Biochemist: The target is a bacterial SelT/SelW/SelH family protein: MAKLSVRITYCVPCGHQPHAVQLANQLLGDYGMKFNRDMELTLVPVDKGEFDVYVNGERVFSRHEAQRLPTTDEIKQAIEQRLAAVG

The starting minibinder is: SRAAKRRELLFAEQQALNFLSDGMLRNLKVEGGSPEYVVAVSFAEAIRLYLKEFGDRDSARRLVDLFKKKYGKSKDKAAQEGIRAFERAL

Here is the predicted structure of the unmutated complex.
């Protein structure tokens, strides 16, 4: 089981794929070396209006609630908060 | 602005080049697809900016050549489709 699991569910027809891929790139770059094989990031392309980010099974961002796409910094803050709570 | 577009291009190219690292792909899953698809998407964006926003075919060709160096012999369908699409765009 990965110690850091991120899922990004994103709407392809809405044009969200570039943002999802960029977010994935930045998170993998920031956490991949630290966690080595203990990190997993899953991109979940969908055809509904979602952009949701889950950290270790918990939804930490929803486009429907925020009415915007997430920044990498706020997702990193959510990750750090959850890592600190576990640790 | 043109300066903002230049920054966008540099960022997109940096992200595409970052995805060439096997260390980054080891931790990546794509439901219904492959990590190579994501790499191809990243390169497509940088190539598009070079071609459509700056008319810089030489830089776009360099990115296509880098992608082909890593994936030219790959059996992954998304990688091969990416190569064909990139060559058609040049």
């Amino acid at each position: 089981m990965a110690k850091l699991s991120v899922r990004i569910t994103y709407c392809v027809p809405c044009g969200h794929q570039p943002h999802a891929v960029q977010l994935a790139n930045q998170l993998l770059g920031d956490y991949g070396m630290k966690f080595n094989r203990d990190m997993e990031l899953t991109l979940v392309p969908v055809d509904k209006g979602e952009f949701d980010v889950y950290v270790n099974g918990e939804r930490v961002f929803s486009r429907h609630e925020a009415q915007r796409l997430p920044t990498t910094d706020e997702i990193k803050q959510a990750i750090e908060q959850r890592l600190a709570a576990v640790g | 602005s043109r300066a903002a577009k230049r920054r966008e291009l540099l960022f997109a190219e940096q992200q595409a080049l970052n995805f060439l690292s096997d260390g980054m792909l080891r931790n990546l899953k794509v439901e219904g697809g492959s990590p190579e698809y994501v790499v191809a998407v990243s390169f497509a964006e940088a190539i598009r900016l070079y071609l459509k926003e700056f008319g810089d075919r030489d830089s776009a060709r360099r990115l296509v050549d880098l992608f082909k160096k890593k994936y030219g012999k790959s059996k992954d369908k998304a990688a091969q489709e990416g190569i064909r699409a990139f060559e058609r765009a040049l």

Structural biologist: All the structures and effects we discuss are predictions from a model, plausible but never measured.

Biochemist: What does S42A do in the binder's third helix?

Structural biologist: Predicted affinity is about the same, so the starting design remains the parent. Serine and alanine both just graze target V21, though binder V30 loses its contact with target L43.

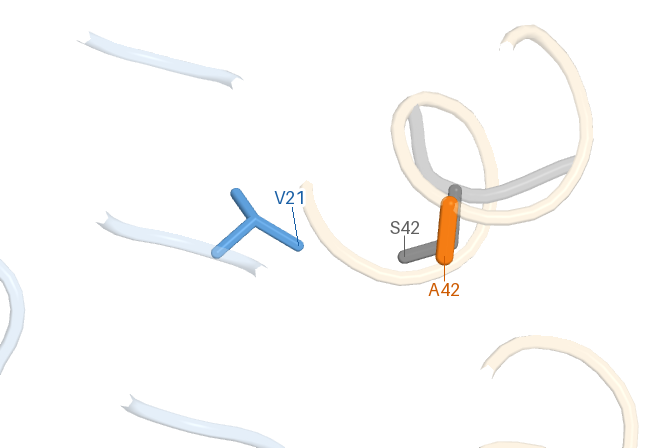
S42A near target V21, with the old side chain gray, the new one orange and the target blue. Dashes in these pictures mark polar contacts in a single prediction; a bond that most other predictions lack is treated as absent in the text.

Biochemist: And K29N, in the binder's strand?

Structural biologist: The modelled interaction holds steady, and the parent stays. Asparagine gives up the salt bridge to target E40 but keeps the contact with T42 and the backbone hydrogen bonds to L41 and L43. The bridge seems dispensable here.

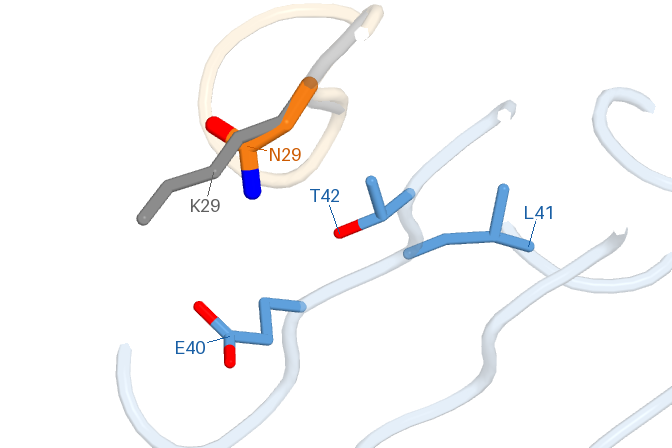
K29N beside target E40, L41 and T42.

Biochemist: What about R26K, in the second helix?

Structural biologist: No real change is predicted, so arginine stays. It hydrogen-bonds to target N36 but lies against the target's positively charged R37. Lysine simply rests against N36, so losing a bond and easing a repulsion may cancel out.

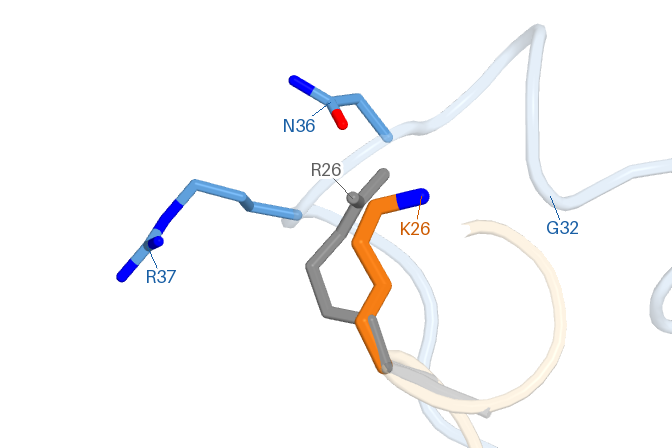
R26K with target G32, N36 and R37.

Biochemist: How does F11A fare, in the first helix?

Structural biologist: It brings a predicted gain and becomes the parent. Phenylalanine lies against target Q22 and Q26, whereas alanine makes no lasting contact. Perhaps a bulky hydrophobic ring suits that polar patch poorly, covering amides that would be better off in water.

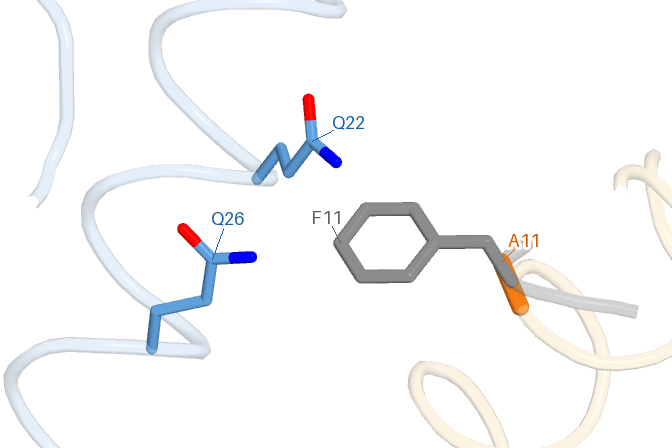
F11A opposite target Q22 and Q26.

Biochemist: With that parent, what does K29F do?

Structural biologist: It leaves predicted affinity level and isn't kept. The ring still touches target E40 and T42, and the backbone pairing survives. The salt bridge goes, as does binder E31's contact with T42, at no evident cost.

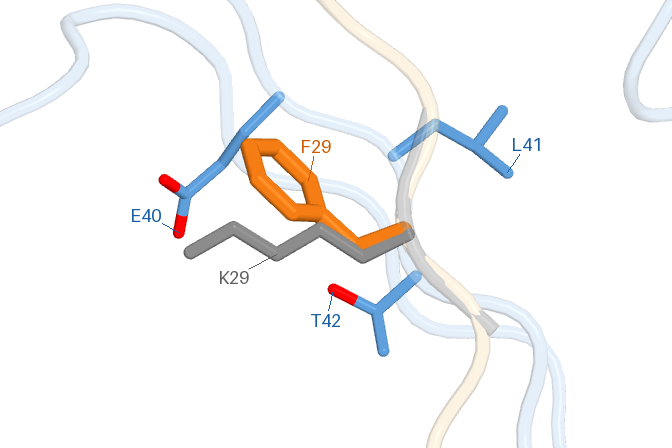
K29F alongside target E40, L41 and T42.

Biochemist: And the double mutation K29D+V30A?

Structural biologist: That is a large predicted loss, and the model can no longer place the binder reliably. In the parent, K29 pairs with target E40 and V30 touches target L43. Aspartate could repel E40 while alanine removes hydrophobic contact, and neither favors a strand, but their effects can't be separated.

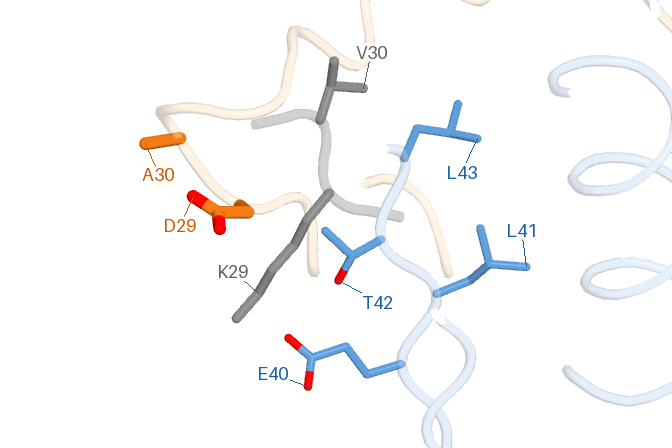
K29D+V30A superimposed on the parent's pose, with target E40, L41, T42 and L43.

Biochemist: What happens with M24Y+N27A, in the second helix?

Structural biologist: The modelled interaction gets stronger, and both mutations carry forward. Tyrosine keeps methionine's contacts with target N25 and L28 and also reaches G29, hydrogen-bonding to its backbone. Alanine retains the backbone bond to target L41 but loses asparagine's bond to the N36 backbone and its contact with M39. Binder E31 also parts from target T42. This variant alone can't tell us which mutation helps.

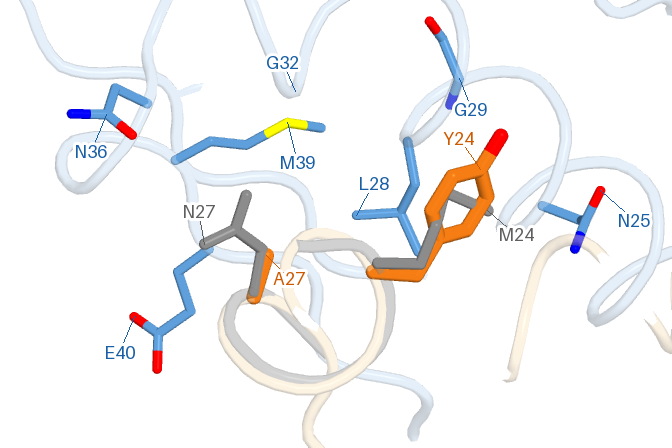
M24Y+N27A with target N25, L28, G29, N36 and M39.

Biochemist: How about Q15T, in the first helix?

Structural biologist: Predicted affinity hardly moves, so glutamine stays. It sits against target N25, with a hydrogen bond involving the backbone, while threonine bonds to both Q22 and N25. Binder F19 and Y24 gain contacts, but the binder's L28 loses touch with the target's L28, and the changes appear to balance.

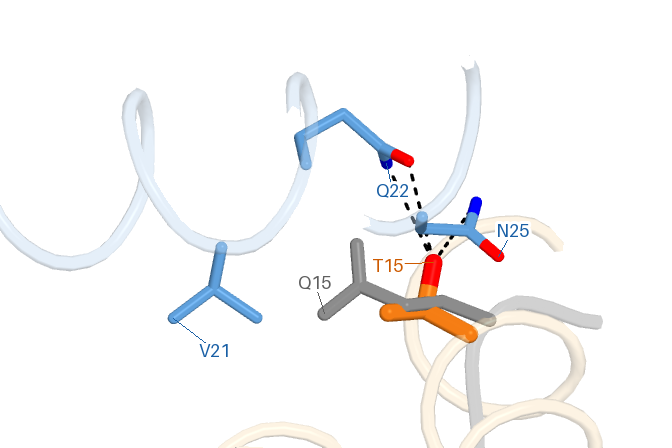
Q15T near target V21, Q22 and N25.

Biochemist: What does E31L do, in the loop after the strand?

Structural biologist: Predicted affinity is lower, and the parent stands. Leucine preserves the backbone bond to target L43 and the contact with V44, but cannot replace glutamate's salt bridge to R7. That charge pair probably matters.

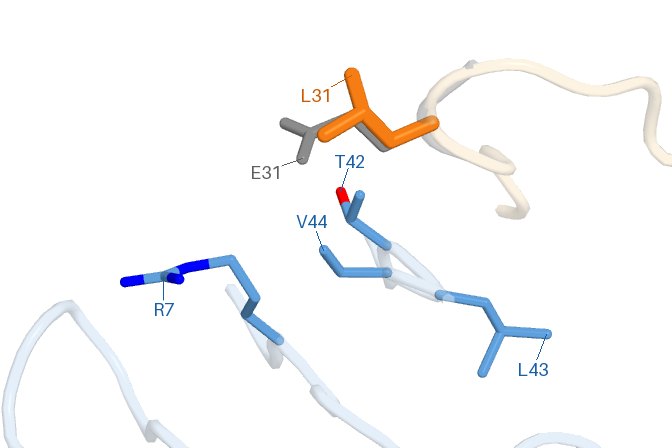
E31L with target R7, T42, L43 and V44.

Biochemist: And Q15Y?

Structural biologist: The modelled interaction gets much weaker. Tyrosine keeps the interactions with target N25, adds contacts with Q22 and Q26, and hydrogen-bonds to Q26, so the contacts alone don't explain it. Binder F11 touched the same glutamines, which suggests that this patch accommodates aromatic rings poorly.

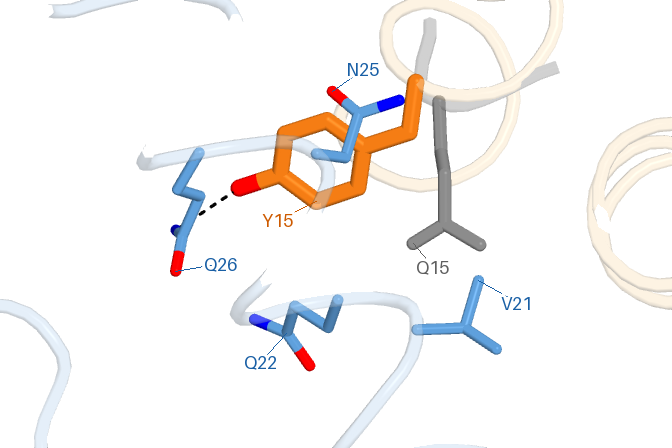
Q15Y facing target V21, Q22, N25 and Q26.

Biochemist: What about S42N?

Structural biologist: A large loss is predicted. Asparagine, like serine, only brushes target V21, so the interface offers no clear cause. Since alanine is tolerated in the starting design, the position may have room only for a small side chain.

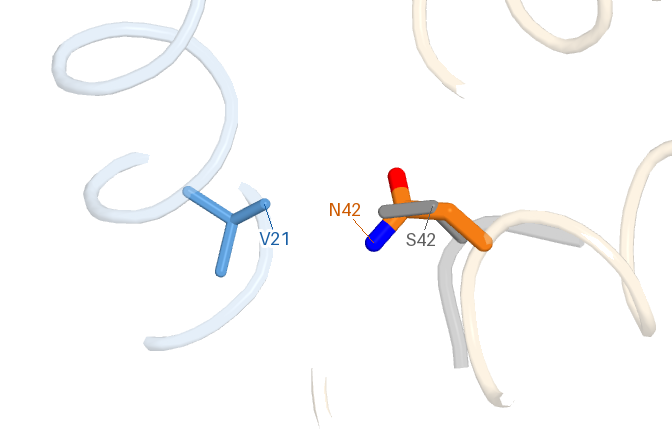
S42N next to target V21.

Biochemist: How does F19N turn out, in the first helix?

Structural biologist: Predicted affinity is far lower. Phenylalanine lies against target V21 and N25, while asparagine scarcely reaches N25. Binder Q15 and N18 lose their hydrogen bonds to N25, and binder V38 leaves target L43, although binder Y37 gains contact with target Q17. The ring probably serves as a hydrophobic anchor that positions its neighbors.

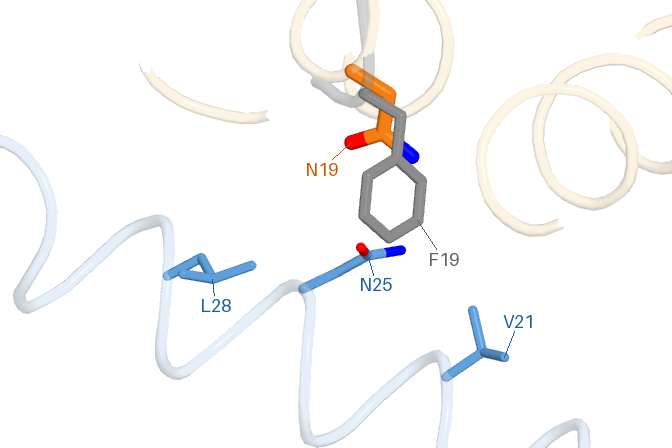
F19N with target V21, N25 and L28.

Biochemist: And F19Y?

Structural biologist: This too makes the modelled interaction much weaker, so phenylalanine stays. Tyrosine hydrogen-bonds to target N25 and touches target L28, but leaves V21. Binder Q15 and N18 again lose their bonds to N25, while binder S42 gains one. The hydroxyl may pull the ring out of place, and both variants point to a need for nonpolar contact with V21.

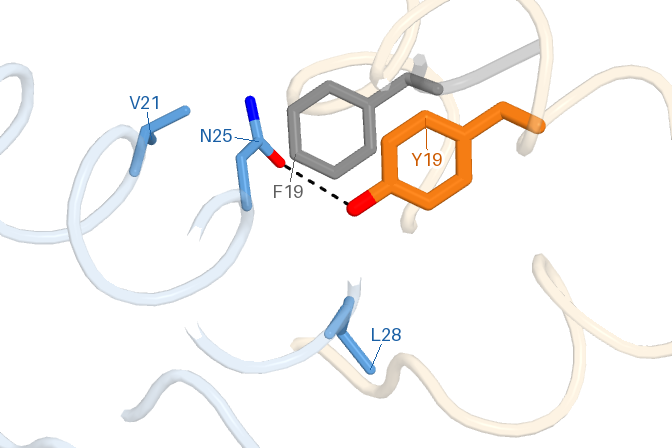
F19Y beside target V21, N25 and L28.

Biochemist: What does V38M do, in the third helix?

Structural biologist: It gives a predicted loss and is dropped. Valine nestles against target V21 and L43, whereas methionine keeps L43 but trades V21 for the polar Q17. A compact, branched side chain seems to fit this hydrophobic spot better than a long, flexible one.

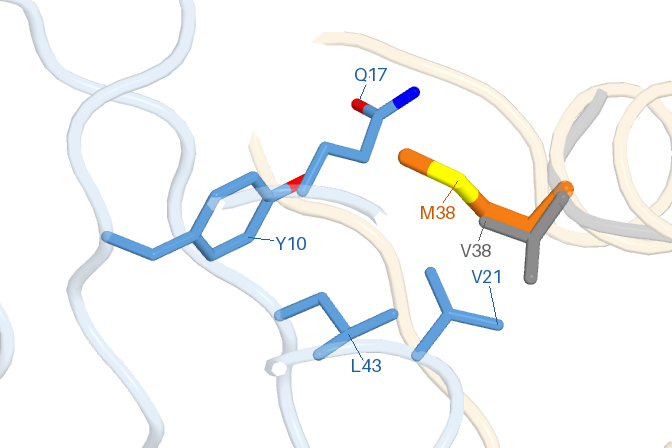
V38M among target Y10, Q17, V21 and L43.

Biochemist: What about A27N, which puts the original residue back?

Structural biologist: Predicted affinity is higher, making this the parent. Alanine offers only the backbone bond to target L41, and asparagine adds back the bond to the N36 backbone and the contact with M39. Binder F19 also reaches target A24, and binder Y24 gains hydrogen bonds to target N25, though Q15 loses its own. This variant differs from the F11A parent only by M24Y, so tyrosine earns the credit for the double mutation's predicted gain.

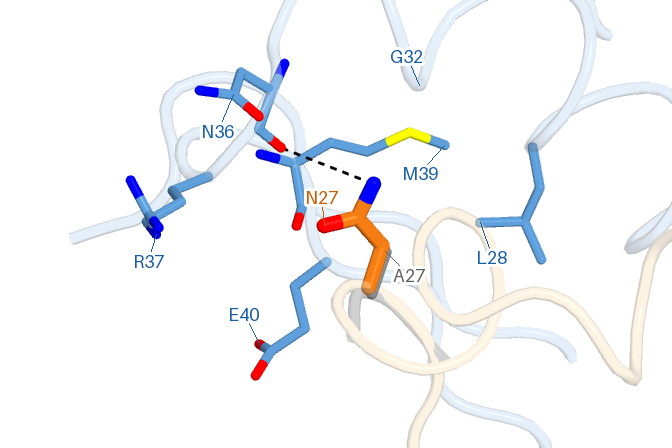
A27N with target N36, R37, M39 and E40.

Biochemist: And K29A on that parent?

Structural biologist: The predicted loss is large, so lysine stays. Alanine keeps the backbone pairing and touches target T42, but loses all contact with E40. Binder F19 leaves target A24 and Y24 loses a bond to target N25, while Q15 and V30 regain contacts. The missing salt bridge is an incomplete explanation, because asparagine and phenylalanine do without it. Alanine may be too small, or this parent may depend more on lysine.

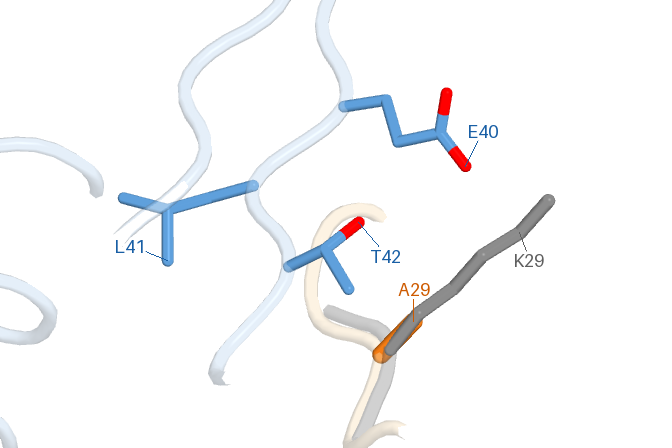
K29A near target E40, L41 and T42.

Biochemist: What happens with N18Y, in the first helix?

Structural biologist: The modelled interaction weakens sharply, and the mutation is dropped. Asparagine hydrogen-bonds to target N25, whereas tyrosine only skims target L28. Binder F19 loses target V21 and A24, and binder Y24 gives up its bond to the N25 backbone while picking up target G32 and M33. The larger ring probably shifts the binder along the target helix.

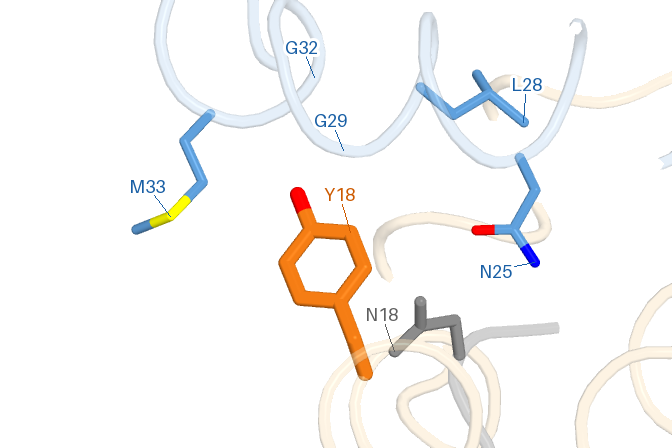
N18Y with target N25, L28, G29, G32 and M33.

Biochemist: Which design comes out best overall?

Structural biologist: The one carrying F11A+M24Y, with N27 restored. Its predicted affinity is far higher than the starting design's, and its interface is modelled with confidence. Its sequence is: SRAAKRRELLAAEQQALNFLSDGYLRNLKVEGGSPEYVVAVSFAEAIRLYLKEFGDRDSARRLVDLFKKKYGKSKDKAAQEGIRAFERAL

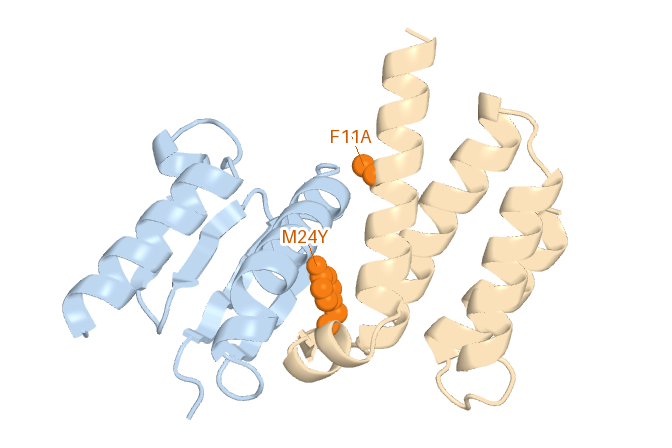
The whole final complex, with the target pale blue, the binder pale orange and the side chains changed by F11A+M24Y as orange spheres.

Biochemist: So what does this target want from a binder?

Structural biologist: The predictions favor a binder that engages both the target's helix and its strand edge. On the helix, they favor a nonpolar F19 and a compact V38 against target V21, a small polar N18 bonding to target N25, and Y24 reaching the backbone of target G29. Binder Y37 also bonds to target Q17, though no variant tests it.

Along the strand, they favor backbone pairing with target L41 and L43, flanked by binder N27 bonding to the target's N36 backbone and an acidic E31 facing target R7. Binder position 29 accepts asparagine or phenylalanine in earlier parents, but lysine is the safest choice.

They disfavor aromatic rings at binder positions 11, 15 and 18, polar groups at 19, larger side chains at 38 and 42, alanine at 27 or 29, leucine at 31, and K29D+V30A. Extra contacts alone don't ensure a predicted gain, and every variant that breaks a close contact with target V21 has lower predicted affinity.